Side-chain choices in a minibinder for an Amycolatopsis DUF3558 protein

The binder covers a face of beta strands and their adjoining loops on the DUF3558 domain-containing protein from Amycolatopsis. This surface mixes serines, threonines and accessible backbone with charged residues and some nonpolar patches. All structures and outcomes here are computed predictions, not measurements.

Target sequence: MGERRRTVRWLAPVLLLLLLGGCGQHPAAAGHPATSSASATTAPPPVAWTGLAALDPCALLGPQDRSAAGISVLGKPKDIAGAKACDWTVPGTFGVTVTLSATDGLAELDVAKKNVTKTTVGSHPALKVADKKAADGTCAVLLGVGDGASVQIDVSNTGFSDTPLACRRAGTVAALVEPKLP

Starting binder: MTLEEVIERIAAEILKSFPSKFSKPRAHQIADHMFEEATYKGEFASNEELYEYLLNLVKEAGK

Computed backbone of the complex, before any changes:
């Protein structure tokens, strides 16, 4: 059964309009992170503006990086639970988000430990998170930045199957992002 | 309801339906992915109709 038989199967011509109108107009996303004030309530550790908090998560995958990762769309900036993030969704294939957690390190990860594997990406300690039994086509890789921060890469496959593929995709993105981290 | 609210509420439902399985960023990523797939493939008369469609997908996946 293909994805199209369960879906609404309507074409979305809005995608073409977004592609045509989006080029050169993306500075609007930089203007209004309304939740940035909430994340700044207390920042007692001085985080240099050249650290993780100063990065633009959508800039972490350049055009060649996106090509290597199979990402054929521009990133959409997001605010996820108060953290800066970027989303790339390739309809019919997969979605990926890179989230910059300036105040949550690897030790703060709150998921079932049976789904967590310790690893390393480049010079950064990392965790891989996947539910091997559910085979739900989702996988995360977290890159530790110092002891108190992390970058989280979350991947889901369209159809939510083939977890090994989601983990390969998450690993590819992690390898492309890691060299740009402090 | 705004599109941002649709995604936020779907992410919250994912966290409730799959306790301890997903972190907050992962639940949001899944909700964003579901939203993009739905709007690429179909038309919805309102954001409320889109929300109910996505909510049903989360409940189906939780079975």
């Amino acid at each position: 059964m293909g994805e199209r038989r369960r879906t609404v199967r309507w074409l979305a011509p809005v995608l073409l309009l977004l592609l045509l109108g989006g080029c050169g107009q993306h500075p609007a996303a930089a203007g209004h992170p309304a939740t940035s004030s909430a994340s700044a309530t207390t920042a007692p550790p001085p985080v240099a503006w050249t650290g993780l908090a100063a990065l633009d998560p959508c800039a972490l995958l350049g055009p060649q990086d996106r090509s290597a990762a199979g990402i054929s769309v521009l990133g959409k900036p997001k605010d996820i639970a108060g953290a800066k993030a970027c989303d790339w969704t390739v309809p019919g294939t997969f979605g990926v988000t890179v989230t910059l957690s300036a105040t949550d390190g690897l030790a703060e990860l709150d998921v079932a430990k049976k789904n967590v594997t310790k690893t390393t990406v480049g010079s950064h300690p990392a965790l891989k998170v996947a539910d091997k039994k559910a085979a739900d086509g989702t996988c995360a890789v977290l890159l530790g930045v110092g002891d108190g921060a992390s970058v989280q890469i979350d991947v889901s496959n369209t159809g939510f199957s083939d977890t090994p593929l989601a983990c390969r995709r998450a690993g590819t993105v992690a390898a492309l992002v890691e060299p740009k981290l402090p | 309801m705004t599109l941002e609210e649709v995604i936020e509420r779907i992410a919250a439902e994912i966290l409730k339906s799959f306790p301890s399985k997903f972190s907050k960023p992962r639940a949001h990523q899944i909700a964003d992915h579901m939203f993009e797939e739905a709007t690429y493939k179909g038309e919805f008369a309102s954001n409320e109709e889109l929300y109910e469609y996505l909510l049903n997908l989360v409940k189906e996946a939780g079975k």

The 63-residue binder meets the target through its second helix and the preceding loop. Each design is made from and compared with the parent, the best design so far. Edits always name binder residues.

1. Binder H33 lies against target F94, G95 and N157 and hydrogen-bonds to S156 and T158. If we introduce H33N, should we expect the binder to improve? Yes, improvement is expected, and this becomes the parent. Asparagine keeps the hydrogen bonds and trades the ring's contacts for target F160. The pose shifts, bringing binder Q29 against target G95 and V96, so the smaller side chain may let the helix settle better.

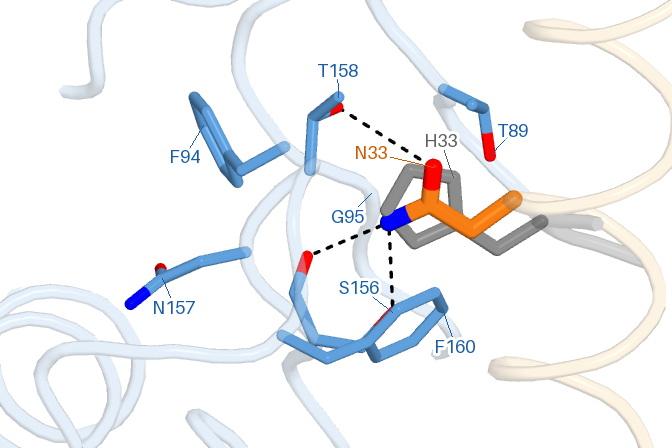
H33N near target S156, T158 and F160, with the old side chain gray, the new one orange and target residues blue. Throughout, dashed lines are the polar contacts of just the one model drawn; the text counts only contacts that most of the models share.

2. Binder K21 pairs with target D131, S23 bonds to target Q152, H28 touches target I80, and N33 bonds to target S156 and T158. What is the expected effect of K21R, S23T, H28V and N33Q? They are expected to diminish binding greatly. No reliable complex emerges, so although most of the edits are chemically conservative, the loss cannot be traced to any one.

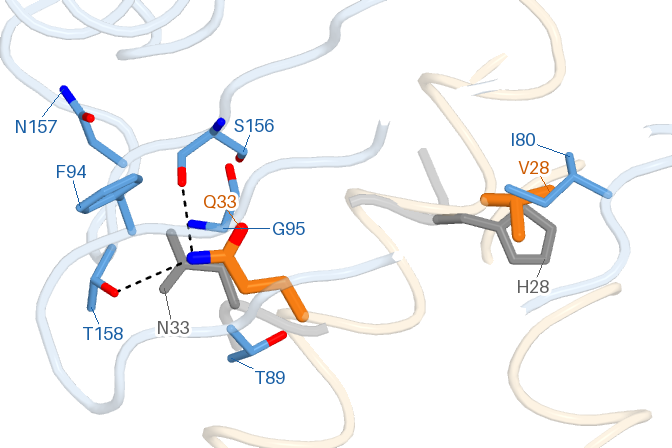
N33Q and H28V near target I80, S156 and T158.

3. Binder D32 forms a salt bridge with target K78 while sitting beside target D87. What does D32K do to binding? It is predicted to impair binding severely, leaving the binder's placement uncertain. Lysine might suit D87, but repulsion from K78 probably outweighs that benefit.

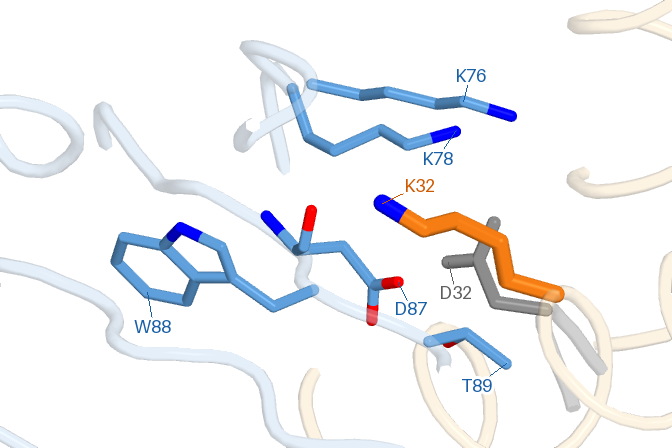
D32K overlaid on the parent's pose, near target K76, K78 and D87.

4. Binder N33 hydrogen-bonds to target S156 and T158 and touches F160. What does N33S do to the interaction? The modelled interaction loosens sharply, with no dependable pose. Serine is also polar, but may be too short to span the same partners.

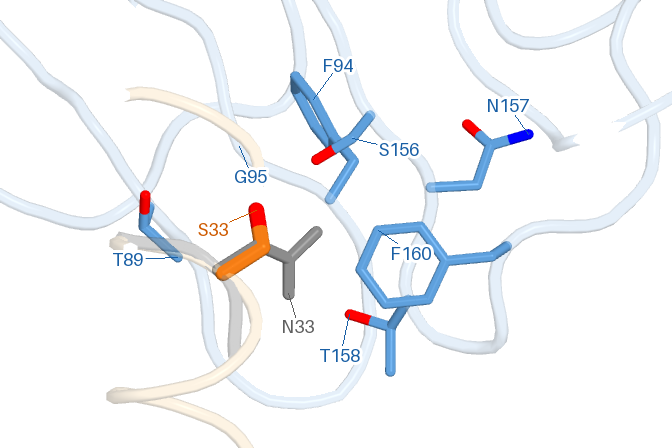
N33S overlaid on the parent's pose, near target S156, T158 and F160.

5. Binder Q29 hydrogen-bonds to target D87 and S156 and rests on G95, V96, T97 and D154. Should we expect Q29H to improve the binder? No, expect a large decline. Histidine sits instead against target I80, T97 and T99, bonding to T99. The pose shifts and binder S23 and P25 lose contacts, suggesting that this parent cannot seat the ring where glutamine lies.

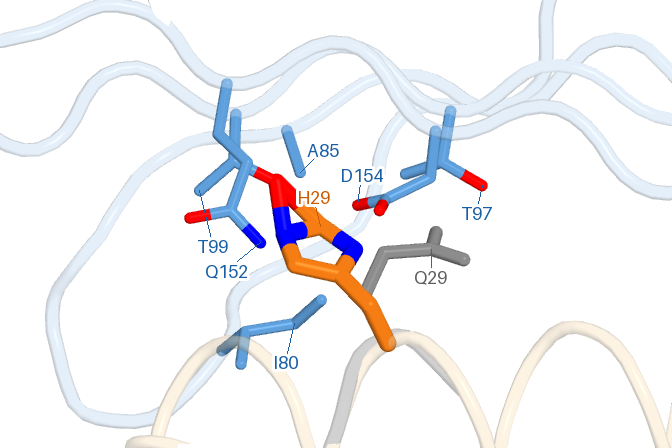
Q29H near target I80, T97 and T99, with the parent overlaid on the new pose.

6. Binder K21 and E36 form salt bridges with target D131 and K76 respectively. Binder P25 touches target I80, T99 and Q152, while L3 has no lasting contact. What effect should L3D, K21I, P25V and E36K have? They are expected to diminish binding greatly. The binder adopts a different pose, with isoleucine on target T138, valine around target K78 and I80, and the new lysine unengaged. Losing both salt bridges plausibly contributes.

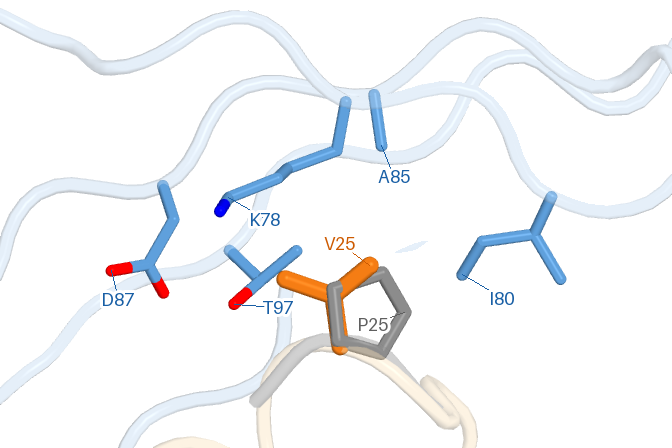
P25V near target K78, I80 and T97, with the parent overlaid on the new pose.

7. Binder H28 leans on target I80, and Q29 bonds to target D87 and S156. How do H28L and Q29N affect binding? They impair predicted binding heavily, and no convincing pose results. The shorter amide may fall short of glutamine's partners, though the leucine could also be responsible.

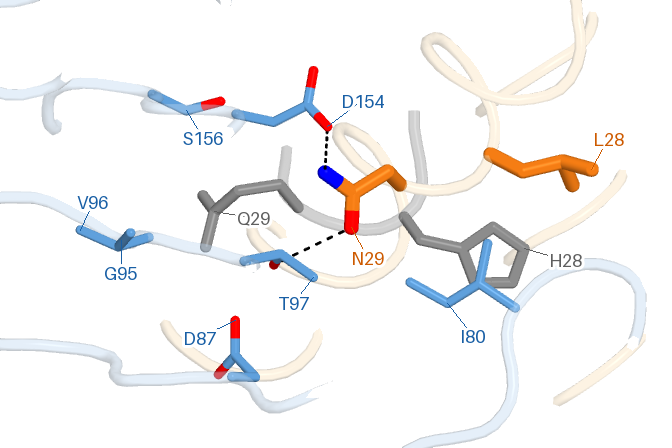
Q29N and H28L near target I80, D87 and S156.

8. Binder K24 only grazes target I80 and A81, binder P25 and H28 both rest on I80, and N33 bonds to target S156 and T158. What do K24L, P25L, H28M and N33S do to the interaction? They loosen it greatly in the prediction, which finds no trustworthy arrangement. N33S is damaging alone in design 4 and may suffice to explain this.

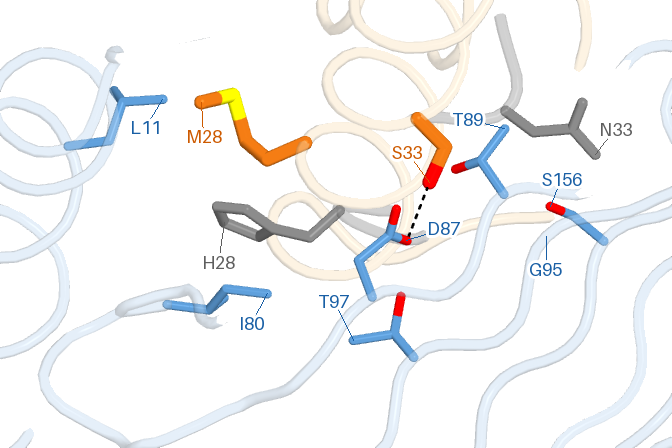
N33S and H28M near target I80, T89 and S156.

9. Binder M34 touches target F160, E36 pairs with target K76, E37 bonds to the backbone of target G92, and E5 has no regular partner. Would E5M, M34E, E36K and E37I improve the binder? No, a steep decline is expected, and the binder cannot be placed reliably. Removing a nonpolar contact, a salt bridge and a hydrogen bond together probably unseats this end of the helix.

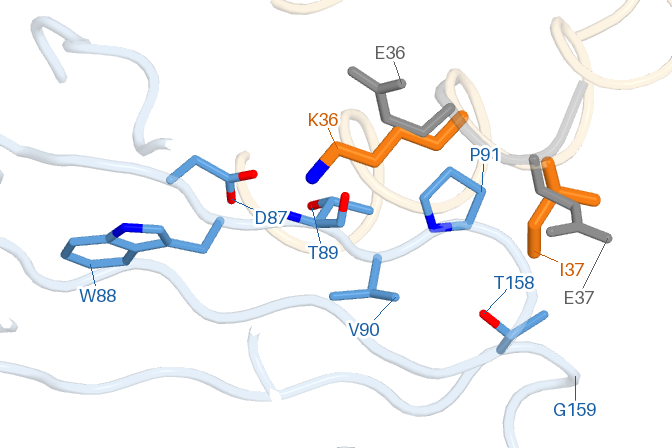
E36K and E37I overlaid on the parent's pose, near target T89, P91 and T158.

10. Binder R26 forms a salt bridge with target D154 and hydrogen-bonds to T138 and the V129 backbone. Binder G42, in a loop, makes no consistent contact. What is the expected effect of R26M and G42Y? They are expected to enhance binding greatly, and both carry forward. Methionine nestles against target T138, C139, A140, D154 and V155, and the shifted pose restores a backbone bond between binder S20 and target A112. The tyrosine finds no steady partner, so methionine's nonpolar fit is a plausible explanation, although neither edit is tested alone.

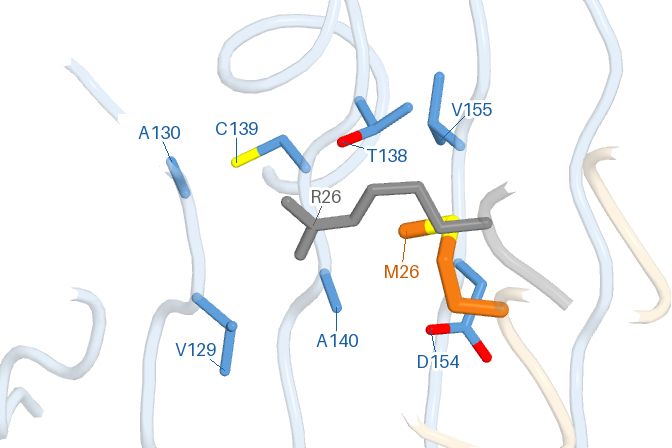
R26M near target T138, C139, A140 and D154.

11. Binder Q29 now bonds to target D87, V96, T97 and S156, and N33 to target S156 and T158. Binder L3 and S17, in the first helix, lack stable contacts. Should we expect a gain from L3D, S17T, Q29H and N33H? Yes, improvement is expected, and this becomes the parent. H29 bonds to target T97, S156 and the G95 backbone, while H33 regains its starting contacts. Each histidine is the poorer option in designs 1 and 5, so their value seems to depend on context, perhaps on each other or on binder M26.

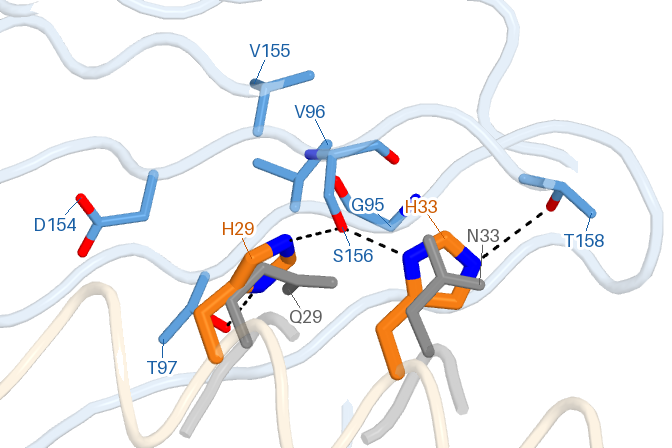
Q29H and N33H near target G95, T97, S156 and T158.

12. Binder H29 lies across target strands, bonding to G95, T97 and S156. What does H29W do to binding? It is predicted to impair binding severely, with no credible pose. Tryptophan is probably too bulky, and its ring lacks histidine's hydrogen-bond-accepting nitrogen.

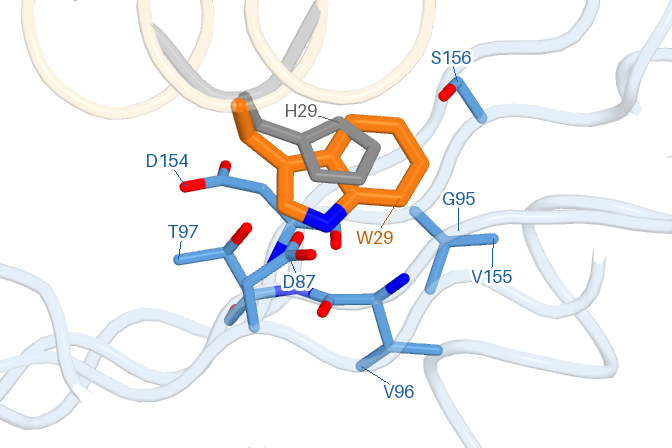
H29W overlaid on the parent's pose, near target G95, T97 and S156.

13. Binder S23 bonds to target Q152, and M26 fits against target T138, C139, A140 and D154. What do S23H and M26F do to the interaction? They loosen the modelled interaction. Histidine touches target L109 but gives up the Q152 bond, and phenylalanine misses C139 and A140, perhaps because its ring is too rigid. Either loss could matter.

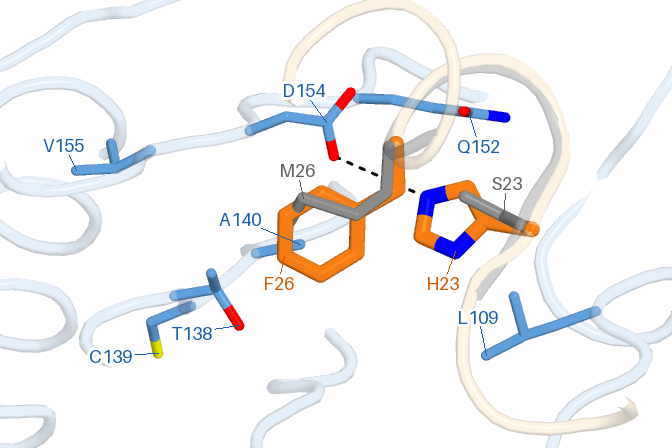
M26F and S23H near target L109, T138 and Q152, with the parent overlaid on the new pose.

14. Binder S20 shares a backbone bond with target A112, and H29 bonds to target G95, T97 and S156. Binder I30 touches target T138 and F160, and D32 pairs with target K78. What should we expect from S20N, H29R, I30T and D32A? Binding is expected to diminish greatly. The A112 bond survives and arginine pairs with target D87, but the G95 bond, the contact from position 30 to T138 and the salt bridges to target K76 and K78 disappear. These losses apparently outweigh the new pairing.

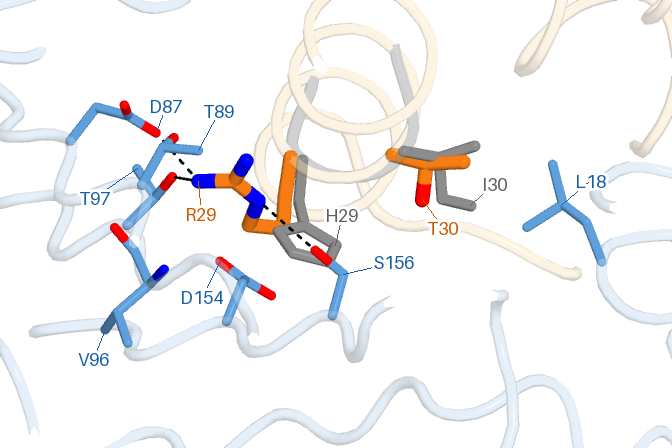
H29R and I30T near target D87, T97 and S156, with the parent overlaid on the new pose.

15. Binder M26 reaches target C139 and A140, while E37 touches target P91 and bonds to G92 and T158. How do M26K and E37T affect binding? They strongly impair predicted binding. Lysine bonds to target T138 but leaves C139 and A140, and threonine merely brushes T158. Both the charge at 26 and the shorter reach at 37 may be costly.

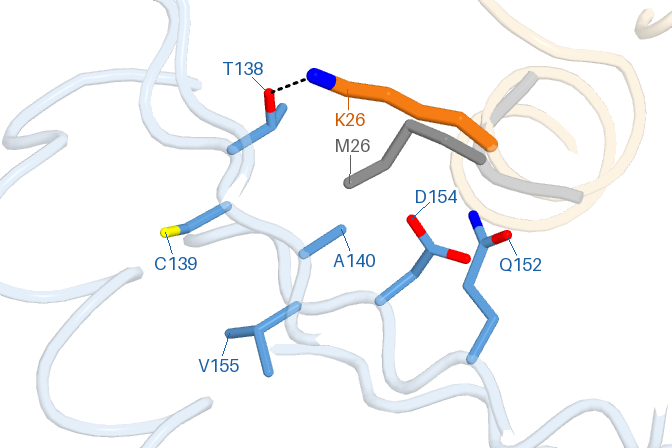
M26K near target T138, C139, A140 and D154.

16. Binder S20 and S23 bond to target A112 and Q152 respectively, I30 touches target T138 and F160, and H33 bonds to target S156 and T158. What do S20K, S23N, I30V and H33F do to the interaction? Nothing notable: the predicted interaction holds, and the parent stays. Lysine adds a salt bridge to target D110, asparagine keeps the Q152 bond, and valine retains only F160. Phenylalanine exchanges hydrogen bonds for broader packing that includes target T89 and F160. Gains and losses may cancel.

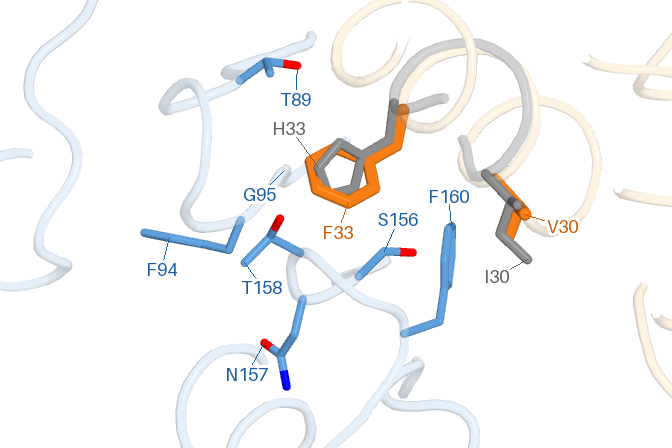
H33F and I30V near target T89, F94, S156 and F160.

The best overall is design 11, which is predicted to bind far better than the start and differs from it by L3D, S17T, R26M, Q29H and G42Y.

Final binder: MTDEEVIERIAAEILKTFPSKFSKPMAHHIADHMFEEATYKYEFASNEELYEYLLNLVKEAGK

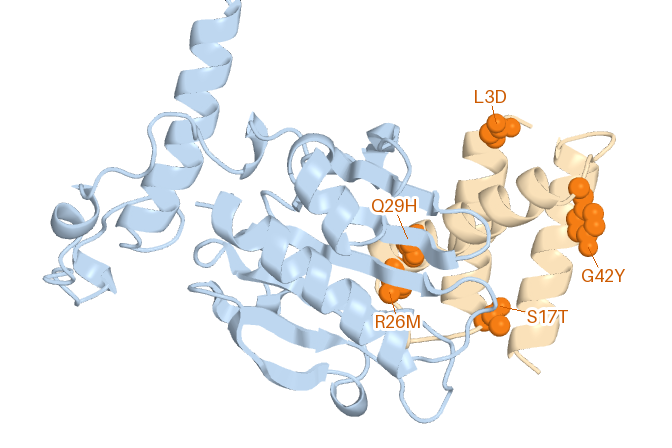
The final complex, with the target pale blue, the binder pale orange and side chains that differ from the start as orange spheres.

The predictions favor a helix anchored on the target's strands through binder positions 26, 29 and 33. At 26, flexible, nonpolar methionine reaches target C139 and A140, and designs with arginine, lysine or phenylalanine fare worse, though each also differs elsewhere. Positions 29 and 33 favor medium-sized side chains that hydrogen-bond around target S156 and seem best chosen together: glutamine with asparagine, or two histidines alongside M26. Phenylalanine at 33 is tolerated in one combination.

Around this core, the favored designs keep acidic D32 and E36 facing target K78 and K76, E37 reaching the target's G92 loop, a hydrogen bond from 23 to target Q152, and nonpolar residues at 30 and 34 against target F160. The clearest things to avoid are tryptophan's bulk at 29, serine's short reach at 33 and a positive charge at 32.